Target, a pyridoxamine 5'-phosphate oxidase family protein from Reichenbachiella sp.: MLGKLANDQIDNLLHGEKVGRLACQQDGMTYIVPVSYAYKGGQVYIHTSEGQKIEMMRMNPNVAFEVDRIMDMNNWQSAVLTGTYKELEGKEIEEAMLILTSRFMPFRTSETVPSKYGMEKIHFDQKPKTRSVVFKIEVLEKTGRYEKG

Starting design, a 68-residue minibinder: DDERSFRVFADVFIFILRNMAPKSPRLREFLRDVVRQLDDRTFERLIRALERAGIDRRTLEVVYERLQ

Predicted complex (target, then binder):
Amino acid sequence: MLGKLANDQIDNLLHGEKVGRLACQQDGMTYIVPVSYAYKGGQVYIHTSEGQKIEMMRMNPNVAFEVDRIMDMNNWQSAVLTGTYKELEGKEIEEAMLILTSRFMPFRTSETVPSKYGMEKIHFDQKPKTRSVVFKIEVLEKTGRYEKG
Amino acid sequence: DDERSFRVFADVFIFILRNMAPKSPRLREFLRDVVRQLDDRTFERLIRALERAGIDRRTLEVVYERLQ
């Protein structure tokens, strides 16, 4: 059976996956790459390195983003989002980093160890050595399709 | 997979630690909470990632508390 996903089914797919395909375009040149992402509040958040895709999206912020879950040839879901690239700064980058950390945090133990050491002993005043970009996709449209055998 | 998810987690953790935590008490508290919740194996992997990234020893000593 082939069909269209309802909006809540699209949201479930996006919440359940960790890798999507980002498509960007500038002057007729199309670029598609896999990226790790987090989905929250109807928006897509990505932390990645500088490079061609970032340069392209700075020039043309219109993007597409695809996520799928393929169990086999007759059982799959796919969602395509269209939206705009927004490079984040300030408080927005803080929120994005919390979202990304929470999404990718490894499996948690049920036990926690009390600590007498606070993070106050840590010197956090270190300058970045890597060039990273944090951005979101402001989602405009969502479509989804499926097959169920 | 587990390895890919860990690498994303570690990269984001390092980024917060280096660039944002000095200016954000909220992010510092968040990082403390994260460290407290890691199992021993994952904590050890994180320590090694921090060392490879060049995070100073004093920072590592606080994160190491779970190994004590």
């Amino acid at each position: 059976m082939l069909g269209k996903l309802a909006n809540d089914q699209i949201d479930n797919l996006l919440h359940g996956e960790k890798v999507g395909r980002l498509a960007c375009q500038q002057d007729g040149m199309t670029y598609i790459v896999p990226v790790s992402y987090a989905y929250k509040g109807g928006q897509v958040y990505i932390h990645t390195s500088e490079g061609q895709k970032i340069e392209m999206m700075r020039m043309n912020p219109n993007v597409a983003f695809e996520v799928d879950r393929i169990m086999d040839m007759n059982n799959w879901q796919s969602a395509v989002l269209t939206g705009t690239y927004k490079e984040l700064e300030g408080k927005e980058i803080e929120e994005a980093m919390l979202i990304l950390t929470s999404r990718f945090m490894p499996f948690r133990t049920s036990e926690t160890v009390p600590s007498k050491y606070g993070m106050e002993k840590i010197h956090f005043d270190q300058k970045p050595k890597t060039r990273s970009v944090v951005f979101k996709i402001e989602v405009l449209e969502k479509t989804g399709r499926y097959e169920k055998g | 997979d587990d390895e890919r998810s860990f690498r994303v987690f570690a990269d984001v953790f390092i980024f917060i630690l280096r660039n944002m935590a000095p200016k954000s008490p909220r992010l510092r508290e968040f990082l403390r909470d994260v460290v407290r919740q890691l199992d021993d194996r994952t904590f050890e992997r994180l320590i090694r990632a921090l060392e490879r990234a060049g995070i100073d020893r004093r920072t590592l000593e606080v994160v190491y508390e779970r190994l004590q």

The site centered on a helical stretch of the target bearing I93, E94, M97, L98, L100, T101 and F104, followed by M105 and P106 in a loop. The binder laid its first two helices against this surface, while its second and fourth also reached toward the target's Y117 to F124.

All structures and binding outcomes here were predicted from modeled interfaces, not measured. Each variant was built on the template, the best design up to that point, and compared with it. Swaps always refer to binder residues.

## Variant 1: T59→L

When T59→L was applied, predicted binding stayed about the same. In helix 4, threonine had rested on the target's I122, whereas leucine found no lasting partner. The binder shifted, leaving target F124 and reaching target K129. The starting design remained the template.

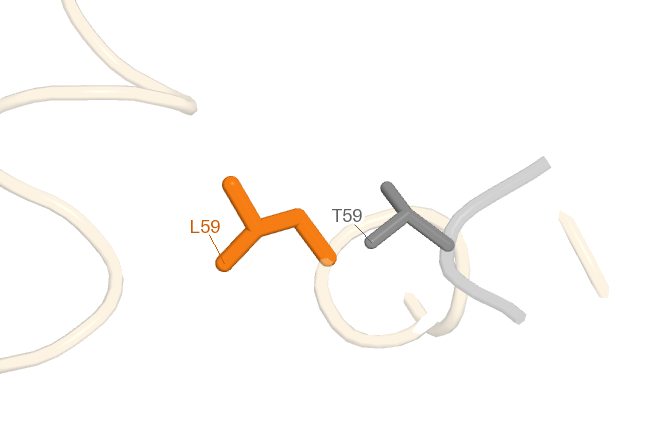
T59→L, with the old side chain gray and the new one orange; target residues, blue in these close-ups, are too distant to appear here. Throughout, dashed lines are the polar contacts of just the one model drawn; the discussion ignores those that don't recur across predictions.

## Variant 2: F30→H

Predicted engagement of the target by the F30→H variant intensified. Phenylalanine in helix 2 had lain against the target's L98 and T101. Histidine kept the L98 contact and hydrogen-bonded to T101, suggesting that a ring with polar nitrogens suited the threonine hydroxyl better. This became the template.

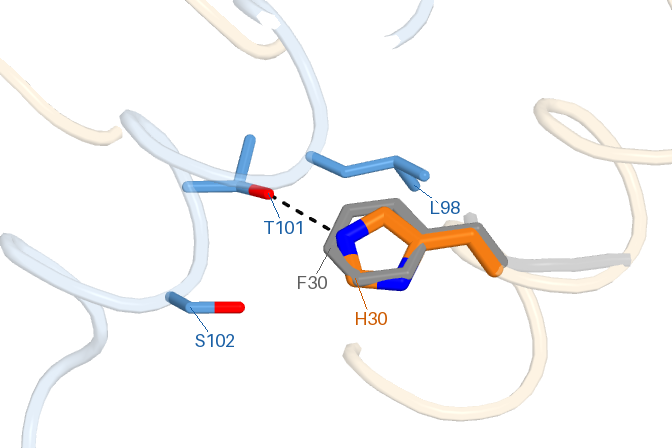
F30→H with target L98, T101 and S102.

## Variant 3: M20→L

Judged against the template, M20→L conferred improved predicted binding. Methionine in helix 1 had touched the target's I93, E94 and M97; leucine kept only the two hydrophobic partners, and the binder shifted. A less flexible side chain may have fitted better, although the contacts alone did not explain the gain. The swap was carried forward.

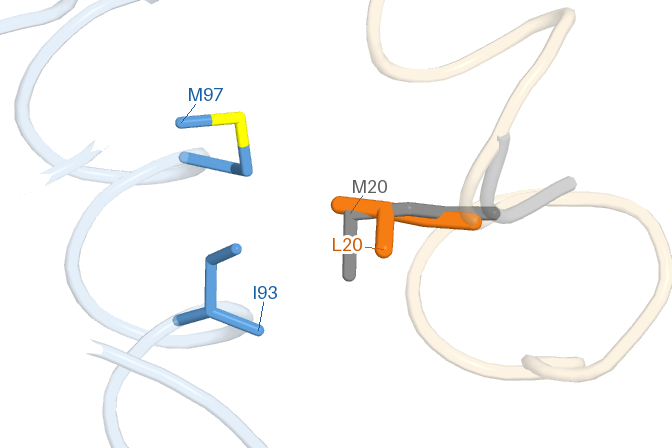
M20→L with target I93 and M97.

## Variant 4: R4→F

Under R4→F, computed affinity hardly moved. Arginine, early in helix 1, had grazed the target's S36, and phenylalanine settled on target V19 as the binder shifted. The new hydrophobic contact brought no clear benefit, and the template was unchanged.

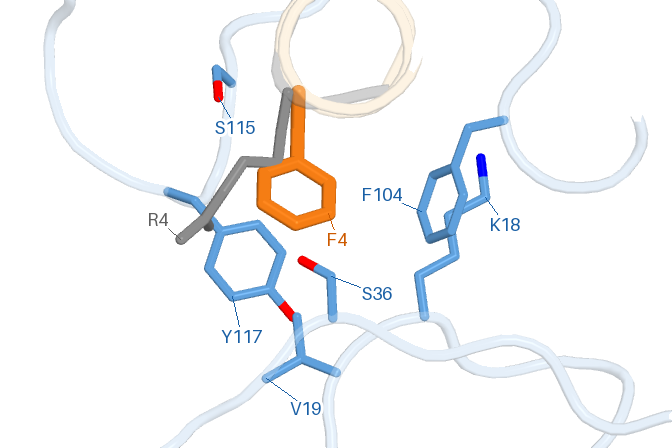
R4→F with target K18, V19, S36, F104, S115 and Y117.

## Variant 5: I16→L, L27→E, L38→Q, L67→R

When I16→L, L27→E, L38→Q and L67→R were applied, predicted binding weakened sharply, and no reliable bound arrangement emerged. In the template, I16 had met the target's M97, L27 had met E94, and L38 had brushed M105 and P106; L67 had no regular partner. A glutamate beside target E94 could have been repulsive, but three leucines turned polar at once and none could be singled out. The set was discarded.

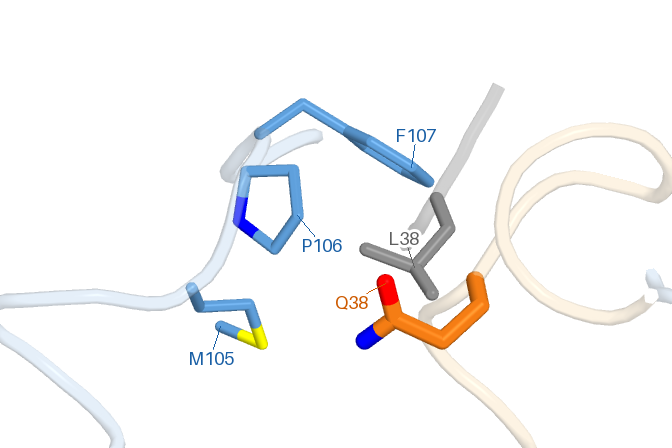
L38→Q with target M105, P106 and F107.

## Variant 6: F15→L, R32→K, R36→K

Engagement by the variant carrying F15→L, R32→K and R36→K waned in the model. From helix 1, F15 had spanned the target's H47, I93, M97 and V134, while the smaller leucine reached M97 and S132. In helix 2, the lysines lost the arginines' contacts with target M119 and P114. Either the missing ring or the shorter basic side chains could have been responsible. The template stood.

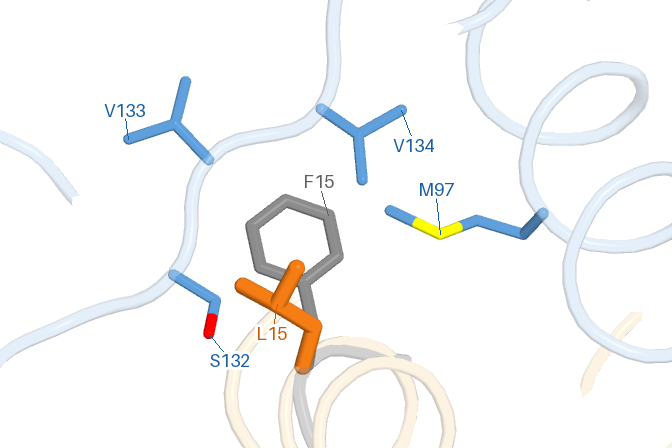
F15→L with target M97, S132, V133 and V134.

## Variant 7: D11→R, V12→Q, D56→E, V62→I

Against the template, D11→R, V12→Q, D56→E and V62→I conferred little change in predicted binding. Glutamine at position 12, in helix 1, kept valine's contacts with the target's M97, L100 and T101 and traded H47 for F104, so this position apparently had room for a longer side chain. R11 still only skimmed target H47, E56 remained near the like-charged target D125, and I62 lost target I122. None was retained.

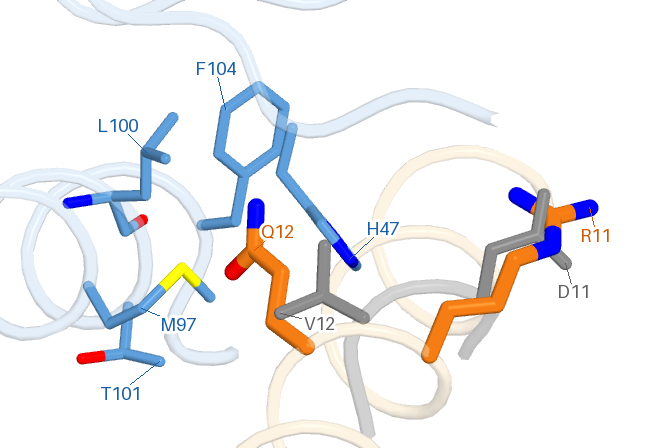
V12→Q and D11→R with target H47, M97, L100, T101 and F104.

## Variant 8: F9→L, I16→A, N19→D, L67→I

Under F9→L, I16→A, N19→D and L67→I, computed affinity fell steeply. The F9 ring in helix 1 had covered the target's F104, M105 and P106; leucine touched only T101 and P106. Alanine at 16 still met target M97, D19 lost faint contacts with target P128 and T130, and position 67 stayed unengaged. Reduced hydrophobic bulk at 9 and 16 was a plausible cause. The template was kept.

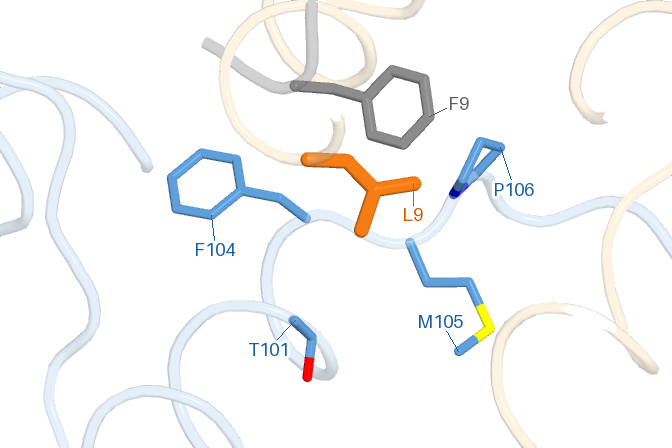
F9→L with target T101, F104, M105 and P106.

## Variant 9: F15→M, P22→Y, R32→K, L67→A

With F15→M, P22→Y, R32→K and L67→A applied, binding was predicted to weaken greatly. Methionine held the target's M97 and V134 but gave up H47 and I93. Y22 lost target F124, K32 lost target M119, and A67 just reached target P114. As in variant 6, removal of the F15 ring coincided with a decline, but both variants also carried R32→K, so the cause remained open. These swaps were dropped.

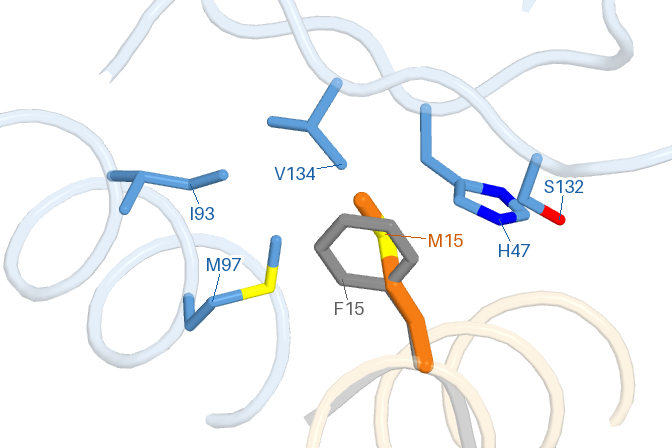
F15→M with target H47, I93, M97, S132 and V134.

## Variant 10: D2→A, R26→Q, D56→K

Modeled engagement by the variant with D2→A, R26→Q and D56→K waned markedly. R26 in helix 2 had formed salt bridges with the target's E94 and E95, which neutral glutamine could not replace. K56 removed a like-charge pairing with target D125 but only grazed I122 and H123, and position 2 made no steady contact in either form. The lost salt bridges seemed the likeliest explanation. The template stayed.

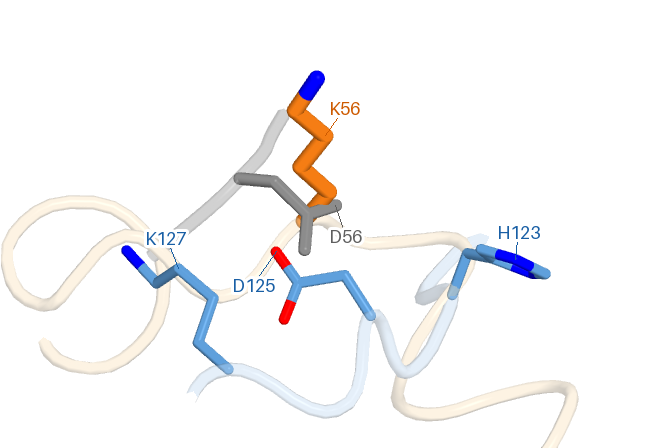
D56→K with target H123, D125 and K127.

## Variant 11: V62→I

Compared with the template, V62→I conferred essentially no change in predicted binding. Valine in helix 4 had leaned on the target's I122, and isoleucine did not; binder L17 also parted from target F124. Along with variant 1, this suggested that individual contacts to I122 mattered little. The swap was not adopted.

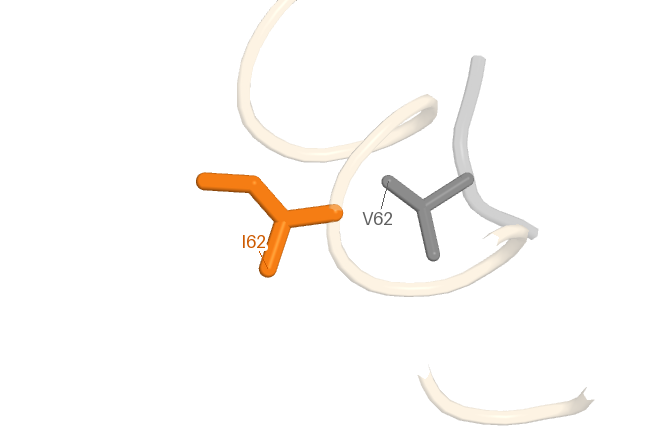
V62→I, with no target residue near enough to be drawn.

## Variant 12: V8→L, L17→K, L67→Y

Under V8→L, L17→K and L67→Y, predicted affinity moved far downward. In helix 1, leucine at 8 kept valine's partners, the target's S36 and F104, while K17 lost target F124. Position 67 remained unengaged. Since the L17 contact had vanished harmlessly in variant 11, the contacts explained little; crowding at 8 or disturbance of the binder's own fold were possibilities. The template was retained.

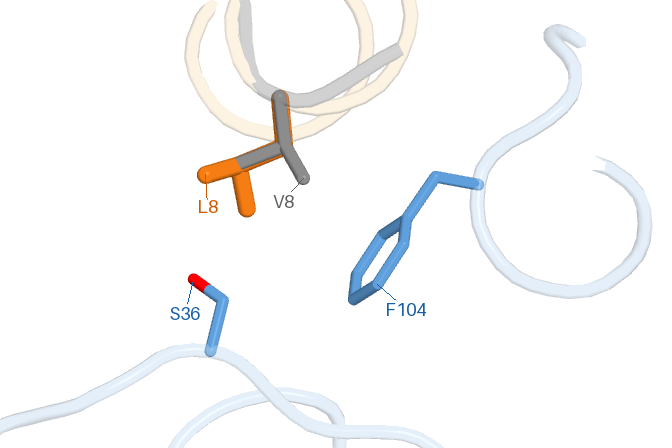
V8→L with target S36 and F104.

## Variant 13: V12→L, L27→M, D39→S, T42→Q

When V12→L, L27→M, D39→S and T42→Q were applied, predicted binding strengthened. L12 kept the target's H47, M97, L100 and T101 and added F104. M27 in helix 2 added target L98 to E94. Q42 in helix 3 kept target P106 and hydrogen-bonded to the backbone of F107, while loop residue 39 exchanged a light touch on target F107 for T109 and E111.

Binder F6, V34 and L38 also gained contacts around the target's M105 and P106. Fuller packing and the new hydrogen bond probably helped, though no swap was tested alone. All four entered the template.

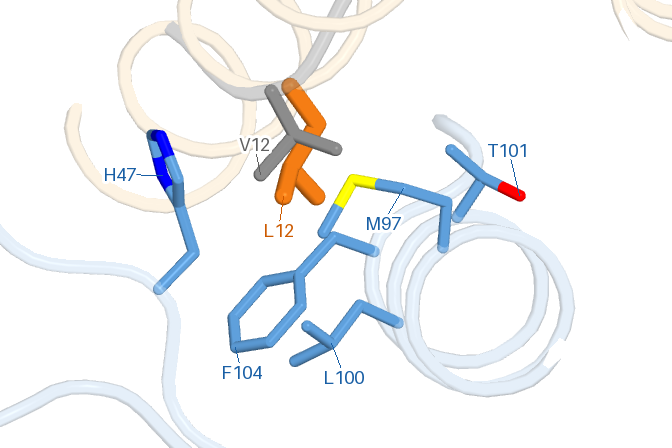
V12→L with target H47, M97, L100, T101 and F104.

## Variant 14: D2→N

Predicted engagement by the D2→N variant persisted almost unchanged. Neither side chain, in the loop at the binder's N-terminus, made lasting contact with the target, so the charge there seemed unimportant. The template kept D2.

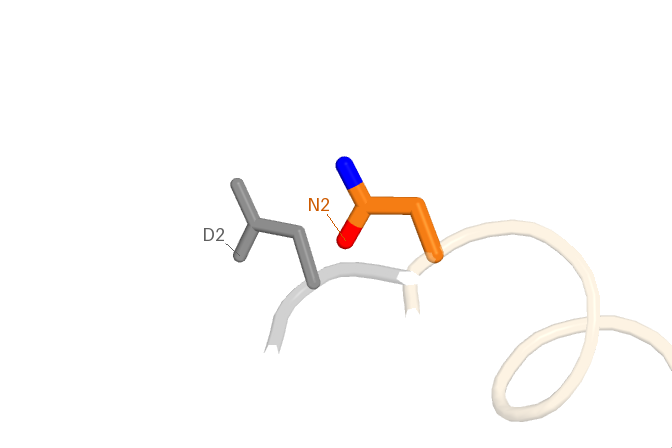
D2→N, with no target residue close enough to show.

## Variant 15: R4→F, A49→I, Y64→R

Judged against the template, R4→F, A49→I and Y64→R conferred improved binding in the model. F4 again met the target's V19, where arginine now had no steady partner. Position 49 in helix 3 stayed off the target, and R64 in helix 4 lost a slight contact with target Y117. The binder shifted, and its L20 left target M97.

Because R4→F alone had been neutral in an earlier template, the gain may have depended on the new background or on indirect effects of the other swaps. All three were carried forward.

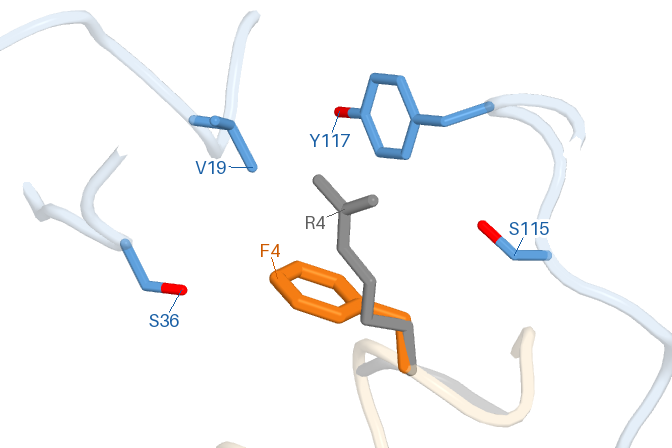
R4→F with target V19, S36, S115 and Y117.

## Variant 16: E3→D

Under E3→D, computed affinity stayed roughly level. Glutamate in helix 1 had rested on the target's T112, whereas the shorter aspartate only brushed V113 as the binder shifted. This contact appeared dispensable, and the template was unchanged.

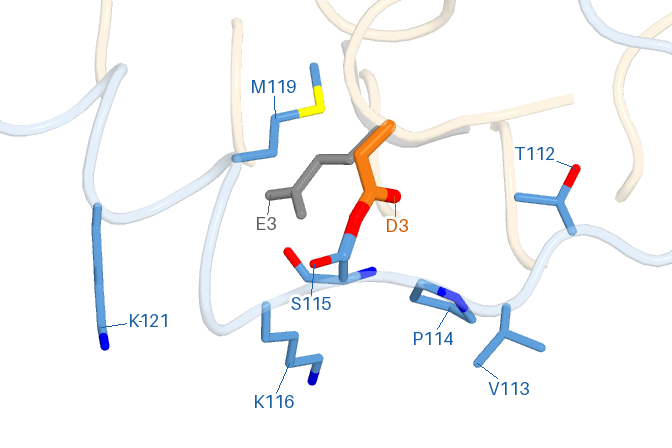
E3→D with target T112, V113, P114, S115, K116, M119 and K121.

## Variant 17: A53→V

When A53→V was applied, predicted binding remained much the same. Alanine in helix 3 had no regular partner, and valine only just reached the target's Q126, probably too lightly to matter. The swap was set aside.

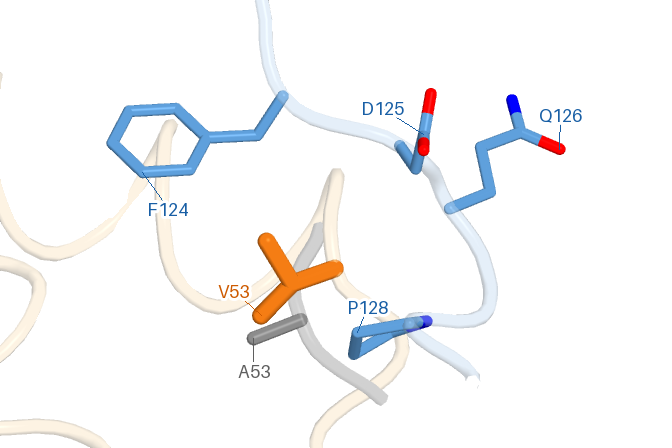
A53→V with target F124, D125, Q126 and P128.

## Variant 18: F9→Y

Predicted engagement by the F9→Y variant waned. Tyrosine kept the target's F104, M105 and P106, but binder L12 lost target F104, and binder V34 and L38 lost target M105. The added hydroxyl apparently fitted this hydrophobic patch poorly and disturbed the neighboring packing. The template kept F9.

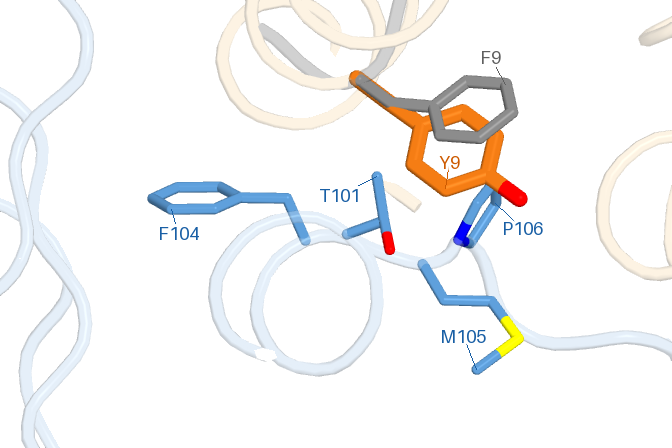
F9→Y with target T101, F104, M105 and P106.

## Variant 19: F9→I, R45→Q, G54→I

Relative to the template, F9→I, R45→Q and G54→I conferred diminished predicted binding. Isoleucine at 9 kept the target's F104 and M105 but traded P106 for T101, and nearby binder residues V8, L12 and L38 each lost a contact. Q45 in helix 3 met target M119 where arginine had grazed T112, and loop position 54 stayed unengaged. A branched side chain may have substituted poorly for the flat ring, although the other swaps could have contributed. The set was rejected.

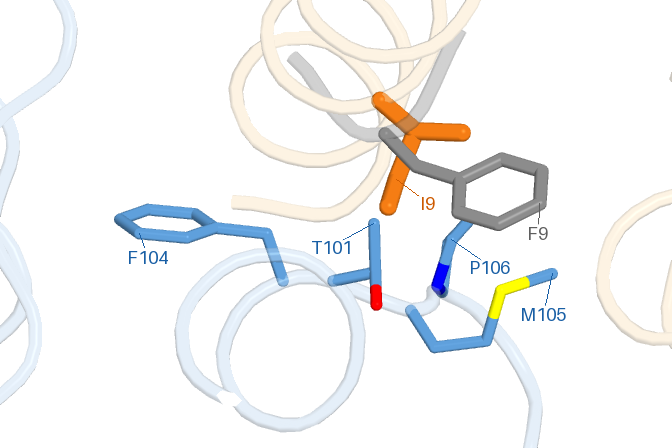
F9→I with target T101, F104, M105 and P106.

## The resulting design

Variant 15 was the best overall, with a confidently modeled interface and far better predicted binding than the starting design. It carried R4→F, V12→L, M20→L, L27→M, F30→H, D39→S, T42→Q, A49→I and Y64→R.

Its sequence: DDEFSFRVFADLFIFILRNLAPKSPRMREHLRDVVRQLSDRQFERLIRILERAGIDRRTLEVVRERLQ

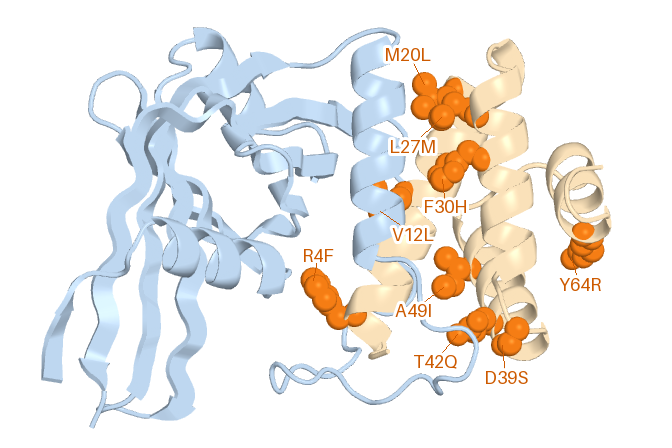
The whole final complex, with the target pale blue, the binder pale orange and the side chains that differ from the start as orange spheres.

The predictions favored a hydrophobic face on helix 1: F9 on the target's F104, M105 and P106, L12 among its H47, M97, L100, T101 and F104, F15 across its H47, I93, M97, S132 and V134, and I16 and L20 on its M97 and I93, respectively. Around that face they favored matched polar groups: H30 for target T101, R26 for target E94 and E95, and Q42 for the backbone of target F107. Single swaps directly supported H30, L20 and F9; the other preferences were inferred from combinations.

The predictions disfavored tyrosine at position 9 and, less certainly, aliphatic replacements for F9 or F15, loss of the positive charge at 26, and an acidic residue at 27 beside target E94. Single swaps at the outlying positions 2, 3, 53, 59 and 62 made little predicted difference. The model chiefly favored close hydrophobic packing along the target's I93 to P106, edged by hydrogen bonds and complementary charge.